Designing a minibinder against a gammaproteobacterial AAA family ATPase

How does one small protein cover a surface that is greasy in some places and polar in others? This site on an AAA family ATPase from Gammaproteobacteria offers helices rich in leucine and aromatic residues, alongside charged side chains and loops with exposed backbone. Burying hydrocarbon can pay, but a polar group that loses its water needs a new partner.

The target sequence: MVTPALSLADLGPRICILGPSNSGKSTLAHAIAHKTALPLVHLDQLYHLPNTHWQARGEAEFLQLHQAAIAEHRWVMDGNYVRCLPDRLARATGLILLEISTTRSVLRYFRRTLLDAQRVGGVVAAGQQERISWEMLRYLLLYTRSKQPRNREMFASWQQPKLLLSSAAELQACYQAWGLTR

The starting binder, 66 residues in three helices: MEEVKREIKRLMYLAPKALGGDDPEEARKAAEKLFEKQWEELKGYSPATAIAIVATTAMTAILLSQ

Backbone model:
Amino acid sequence: MVTPALSLADLGPRICILGPSNSGKSTLAHAIAHKTALPLVHLDQLYHLPNTHWQARGEAEFLQLHQAAIAEHRWVMDGNYVRCLPDRLARATGLILLEISTTRSVLRYFRRTLLDAQRVGGVVAAGQQERISWEMLRYLLLYTRSKQPRNREMFASWQQPKLLLSSAAELQACYQAWGLTR
Amino acid sequence: MEEVKREIKRLMYLAPKALGGDDPEEARKAAEKLFEKQWEELKGYSPATAIAIVATTAMTAILLSQ
């Protein structure tokens, strides 16, 4: 039976949770907040204007809300928002990093989108779209390379209580060991 | 036309997010730059073809980053 190396108490009163959006970090954050009675903060809620189909807040307003949230003495906070991460880590007492792959679910979504487009006549033809596809591909690959090691490097350098969850089994083991409910 | 733009922007937003850049602000900025570079040529295709191009390219980028 796999057991996490730390207890919830070891993580202290300000817990930062990082990971891909589909990795289950928000669900874990909610479960921890419920178990510990720590206030829960989802950074996505601070970043987006309510009732605005993914419209972002102004940068200054987001920063004000973010700084106010981390100034509190107790919280569980999920979200990446790397620009503000140093400020969160300066306040955090515990860190959880989820590195659970979401690749299969994202590929499934894009495959479905492609198939739907093809059903109504969409065709990717050679020739005219080659430059578009190459520029888009290059941009996406450069973006990925610039971001991939950041969380691991930050996690490695973090000197306070920390936990890496790299599989669904390890995440499930945390739910069992800490008595969390989904 | 506006619905097609919105869907293409959404696809462009989700691809960087899936590729390990799970910072919404950075993903949004990347998607905006990509849209600005690509829209003039994408709009010359039917909506279904423009969406297929974006979806296919995003899937290719994800597979190559494995």

Nothing here has been measured; all structures and outcomes come from computational prediction. Each round makes one or two swaps in the parent sequence, the best binder so far, and only a variant that ranks better replaces it. Swaps always name binder residues.

1. What do I53Y and Q66L do to the third helix and the tail beyond it? The pair ranks worse and is dropped. Isoleucine 53 rests against target Q129; tyrosine adds target V124 and Q128 and hydrogen bonds to the Q129 backbone. At the tail, leucine only grazes target T103, where glutamine sat snugly. Either swap could be responsible, but the added contacts do not deliver a better design.

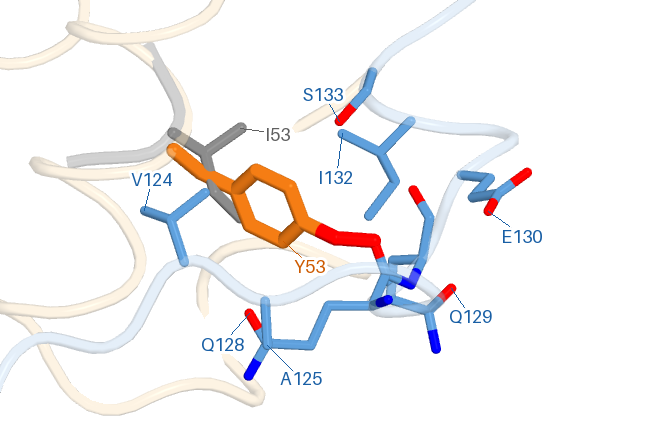
I53Y near target V124, Q128 and Q129, with the old side chain gray, the new one orange and target residues blue. Dashes in these pictures mark polar contacts in a single prediction; the text goes by what most predictions agree on, which may be fewer bonds.

2. Suppose two alanines in the third helix grow, through A52W and A58I? The ranking is essentially unchanged, so the parent sequence stays. Alanine 52 scarcely reaches the target, whereas tryptophan spreads over its L114, Q118, V124 and Q129. Isoleucine 58 meets target F110, as alanine does. There seems to be room for this bulk, but no net reward.

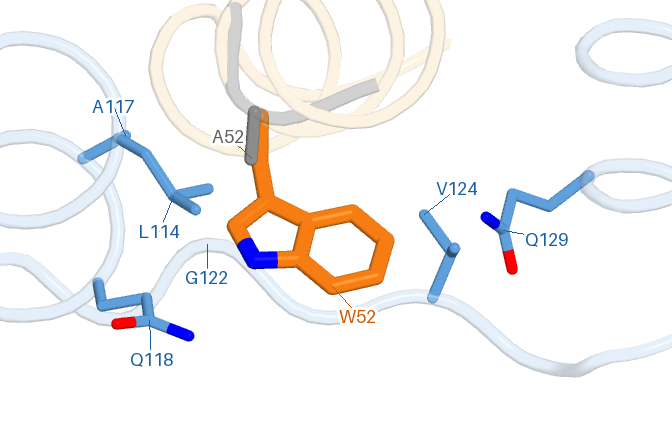
A52W with target L114, Q118, V124 and Q129.

3. How much does a single carbon matter, as in L42V on the second helix? The swap is predicted to impair binding, and leucine stays. Leucine lies against target I132, while the shorter valine makes no lasting target contact. Neighboring binder E41 also loses its hold on target R131 and I132. Leucine's reach probably helps seat this part of the helix.

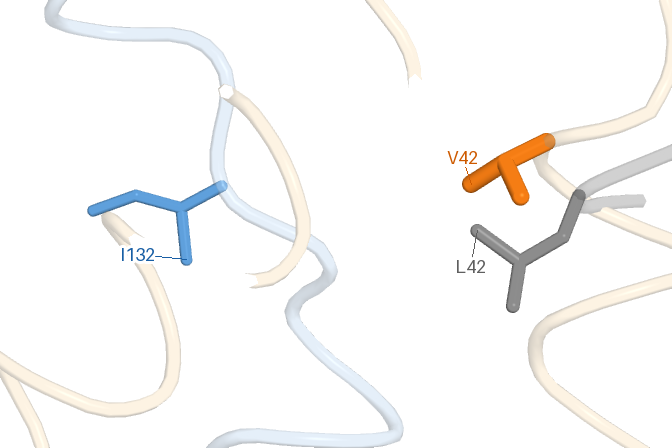
L42V beside target I132.

4. What about Q38M in the second helix with I62L in the third? The variant scores level with the parent sequence and is set aside. Methionine keeps glutamine's contact with target I132 and adds M136. Leucine keeps isoleucine's contacts with target L107 and F110 and adds V106. These nonpolar side chains suit their nonpolar neighbors, yet together offer no predicted advantage.

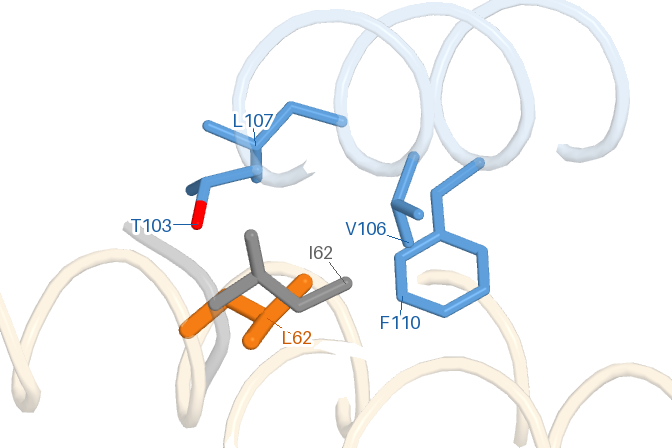
I62L among target V106, L107 and F110.

5. How do Q38K and T49W fare? They are disfavored by the calculation and discarded. In the parent sequence, glutamine 38 touches target I132, and threonine 49, early in the third helix, hydrogen bonds to the backbone of target V123. The variant cannot be placed reliably, so its contacts are unknown. Charge beside a greasy residue or a large ring against the target loop could each be the trouble.

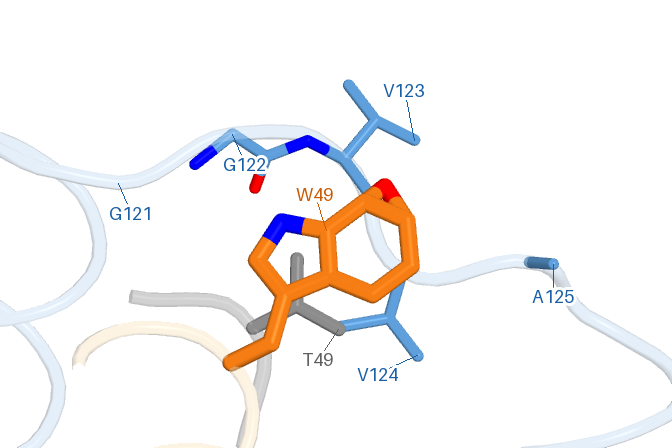
T49W by the target loop around G122, V123 and V124.

6. What if E41K reverses a charge in the second helix? Predicted binding hardly shifts, and glutamate is retained. Glutamate forms a salt bridge with target R131. Lysine sits near that same positive charge but pairs with target E135 instead, and both side chains touch target I132. With a partner of each sign nearby, the exchange plausibly evens out.

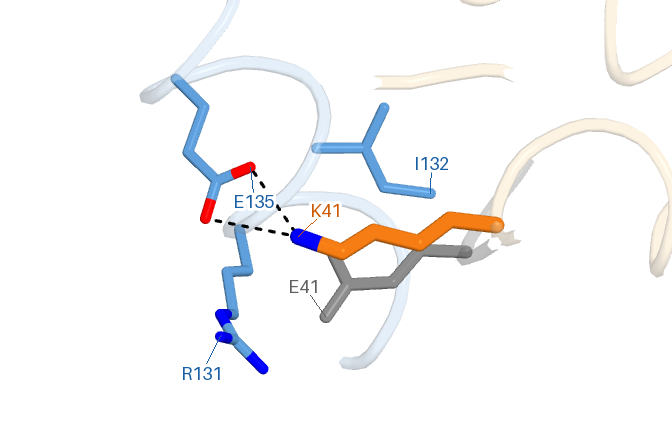
E41K with target R131, I132 and E135.

7. And A61D, late in the third helix? It is expected to reduce affinity sharply and goes no further. Alanine nestles against target L140, on a hydrophobic stretch that includes L137 and L141. With aspartate, the model finds no trustworthy arrangement of the complex. The likely cause is the cost of stripping water from a carboxylate among leucines that cannot hydrogen bond to it.

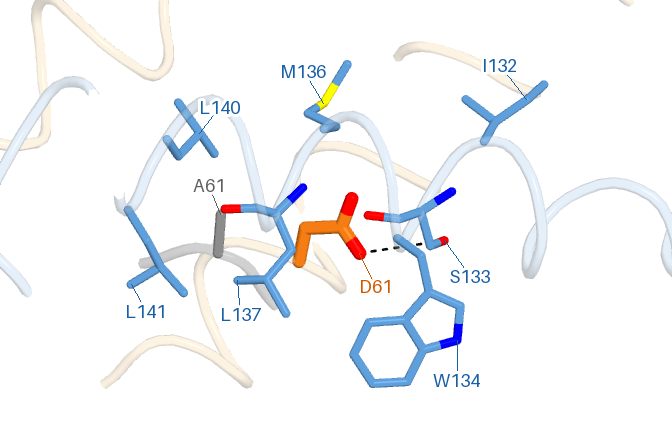
A61D facing target M136, L137, L140 and L141.

8. What happens with P16H in the first helix? It is predicted to improve binding, and the variant becomes the parent sequence. Proline contacts target L140 and Y143; histidine keeps both and reaches Y139 as well. Its flat ring may suit the tyrosines. Removing proline also restores a backbone NH, which may steady the helix, so the gain could have either origin.

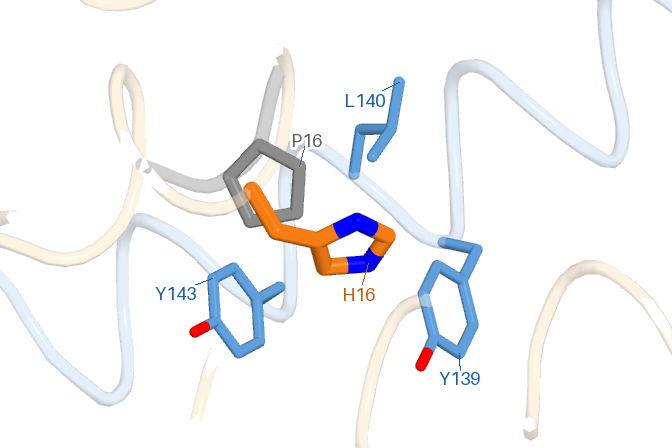
P16H against target Y139, L140 and Y143.

9. Does A55L, in the third helix, make a difference? It scores about the same as the parent sequence, so alanine remains. Alanine touches target L114, and leucine extends to F110 and T113 too. Meanwhile, binder L11 loses target T113 and binder I51 loses target A117. The larger side chain may simply redistribute the packing.

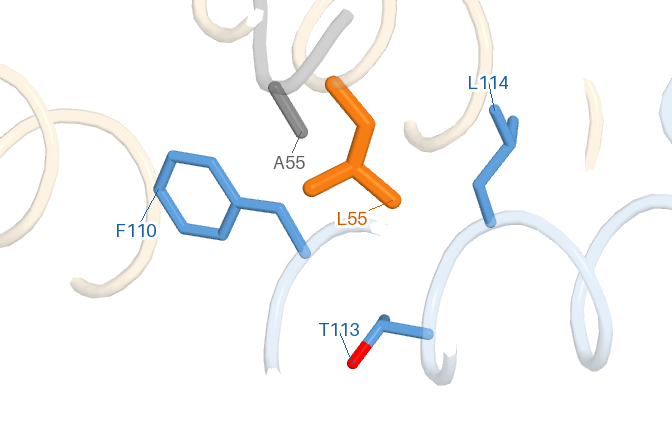
A55L with target F110, T113 and L114.

10. What comes of adding two acids, A18E in the first helix and R28D in the second? The pair ranks better, and both swaps enter the parent sequence. Alanine 18 only brushes target V106, while glutamate lies against it and hydrogen bonds to target T102 and T103. Arginine 28 bonds to target H48 and leans on W54; aspartate gives those up and just skims target Y47. Pairing a carboxylate with threonines is an attractive explanation, but neither swap is tested alone.

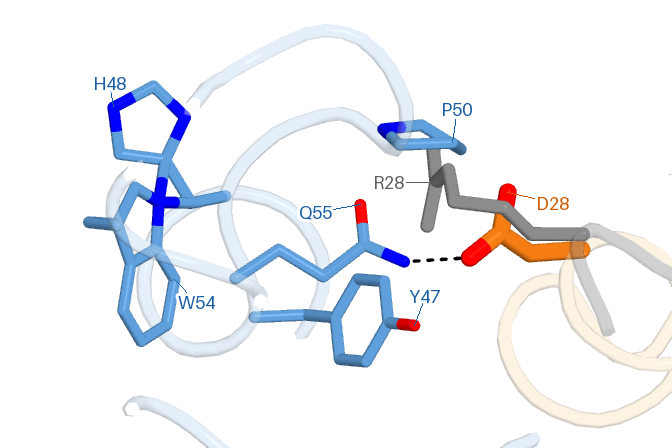
R28D near target Y47, H48 and W54.

11. Now take E7R and R10F, both early in the first helix: what follows? The calculation shows no real preference, and neither is kept. Arginine 7, like the glutamate it replaces, makes only glancing contact near target T113. Phenylalanine 10 settles against target Y109, which arginine scarcely reaches in this parent sequence. Elsewhere, binder E41 loses target R131 and binder L42 loses target I132, perhaps offsetting the aromatic contact.

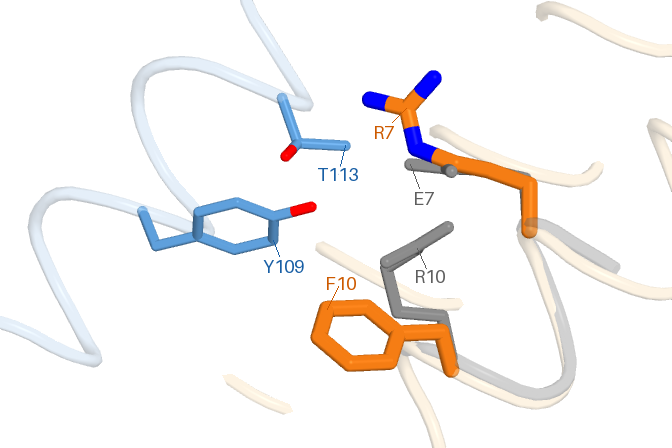
R10F and E7R beside target Y109 and T113.

12. What of K9Y in the first helix, with Y45F in the loop before the third? Together they are expected to enhance affinity, and both are carried forward. Neither lysine nor tyrosine at position 9 touches the target consistently, and phenylalanine 45 lies against target Q129 just as tyrosine does. The contacts do not explain this gain, and the credit cannot be divided.

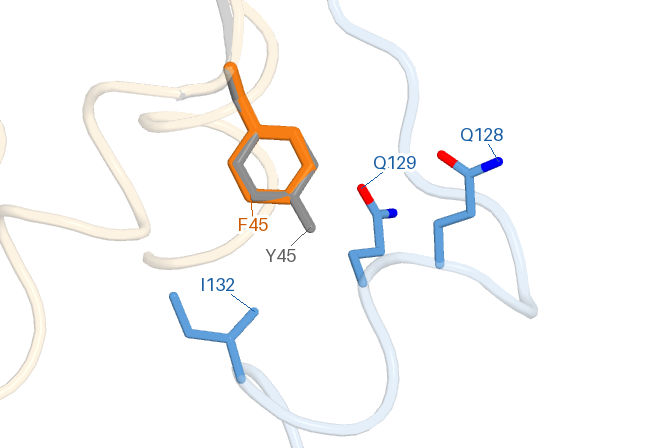
Y45F near target Q128, Q129 and I132.

13. How does the design respond to D23T and P24Y, where the first loop enters the second helix? It scores far below the parent sequence, which stands. Aspartate 23 hydrogen bonds to the backbone of target V82, and both it and proline 24 lie against target Y81. Threonine merely touches V82, while tyrosine turns to target D44, Y47 and H48. Binder D28 and K29 also lose their bonds to target Y47 and E59. Aspartate followed by proline is a classic way to start a helix, so the pair may disturb local shape as well as contacts.

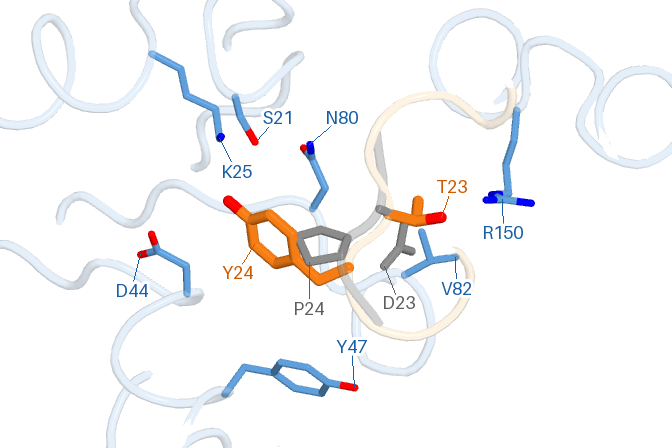
P24Y and D23T with target D44, Y47, N80 and V82.

14. What if the acids change length, with E7D in the first helix and D22E in the following loop? Predicted affinity holds steady, and the parent sequence is unchanged. Position 7 goes from slight contact to none that persists. Glutamate 22 preserves aspartate's contact with target P20 and its hydrogen bonds to the S21 backbone and N80. It loses the bond to the S21 side chain but finds target T102, apparently an even trade.

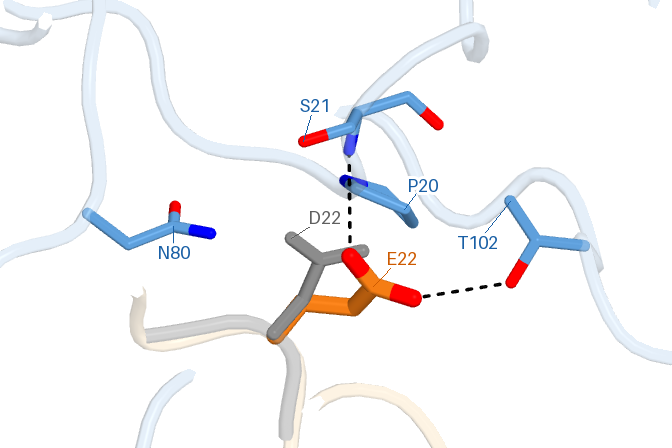
D22E among target P20, S21, N80 and T102.

15. How about L11F in the first helix and A58M in the third? This combination is disfavored by the calculation and left behind. Phenylalanine adds target Y109 to leucine's F110 and T113. Methionine adds target M136 and L140 to alanine's F110. Yet binder E18 loses target V106, and binder L19 and Q38 lose hydrogen bonds. Enlarging both residues around F110 may crowd the interface, although isoleucine at 58 is tolerated in round 2.

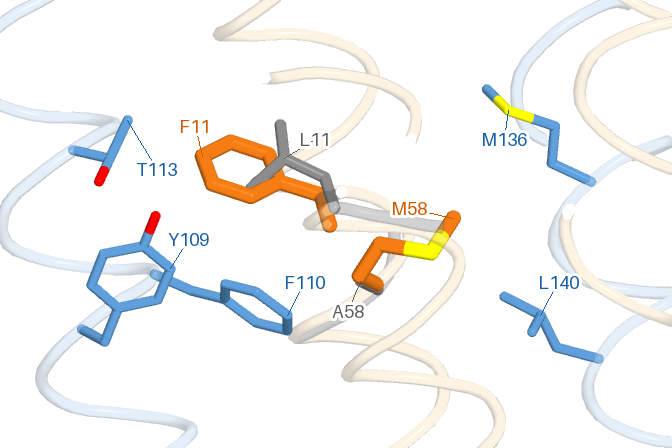
L11F and A58M with target Y109, F110, T113, M136 and L140.

16. Where do H16R in the first helix and D22N in the adjoining loop lead? The variant ranks worse and is not adopted. Arginine keeps histidine's contacts with target Y139 and L140 but loses Y143. Asparagine still bonds to the backbone of target S21 and to N80, but lacks aspartate's charge and its bond to the serine side chain. Glutamate also lacks that bond without evident cost, which points toward the missing charge or the change at 16, though this round cannot separate them.

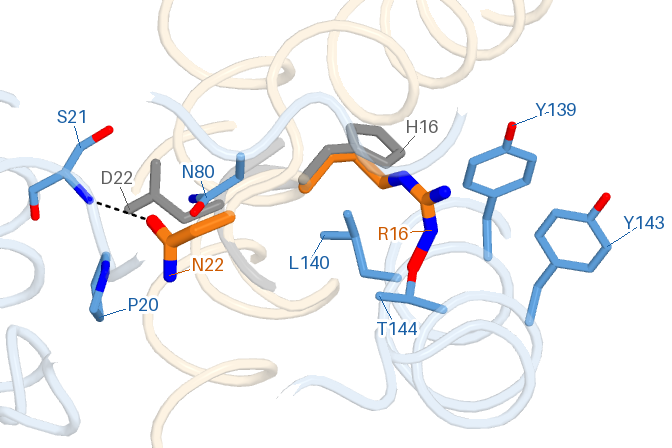
D22N and H16R with target P20, S21, N80, Y139, L140 and Y143.

The best design is the one from round 12. It carries K9Y, P16H, A18E, R28D and Y45F, ranks far better than the start, and has a confidently predicted interface.

Its sequence: MEEVKREIYRLMYLAHKELGGDDPEEADKAAEKLFEKQWEELKGFSPATAIAIVATTAMTAILLSQ

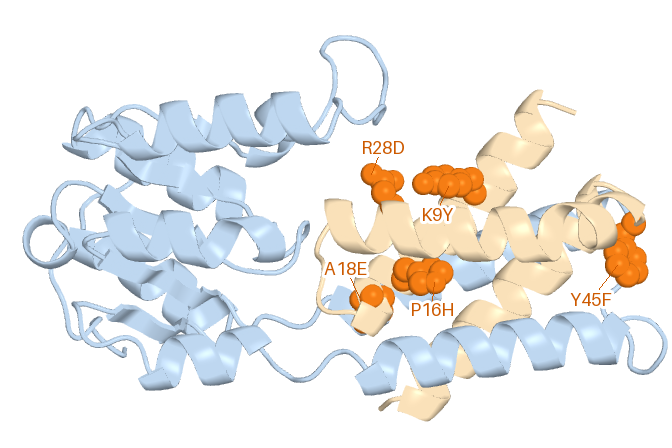
The whole final complex, with the target pale blue, the binder pale orange and side chains that differ from the start as orange spheres.

So what does this target want? The predictions favor a nonpolar core in which binder L11, A55, A58, M59, A61, I62 and L64 cover target L107, F110, L114, L137, L140 and L141. Position 61 should stay uncharged, and extra bulk in this core brings no predicted gain. Leucine is preferred to valine at binder 42, beside target I132, and histidine to proline at binder 16, beside target Y139 and Y143.

Around that core, the predictions favor polar groups with partners: binder E18 by target T102 and T103, an acid at binder 22 by target S21 and N80, and binder D23 and P24 by target Y81 and V82. That evidence comes from paired swaps, as does the support for binder Y9, D28 and F45. Binder 41 accepts either charge, and binder 7 appears permissive. The changes to avoid most, by these calculations, are aspartate at 61 and the combination of D23T with P24Y; Q38K with T49W is also disfavored.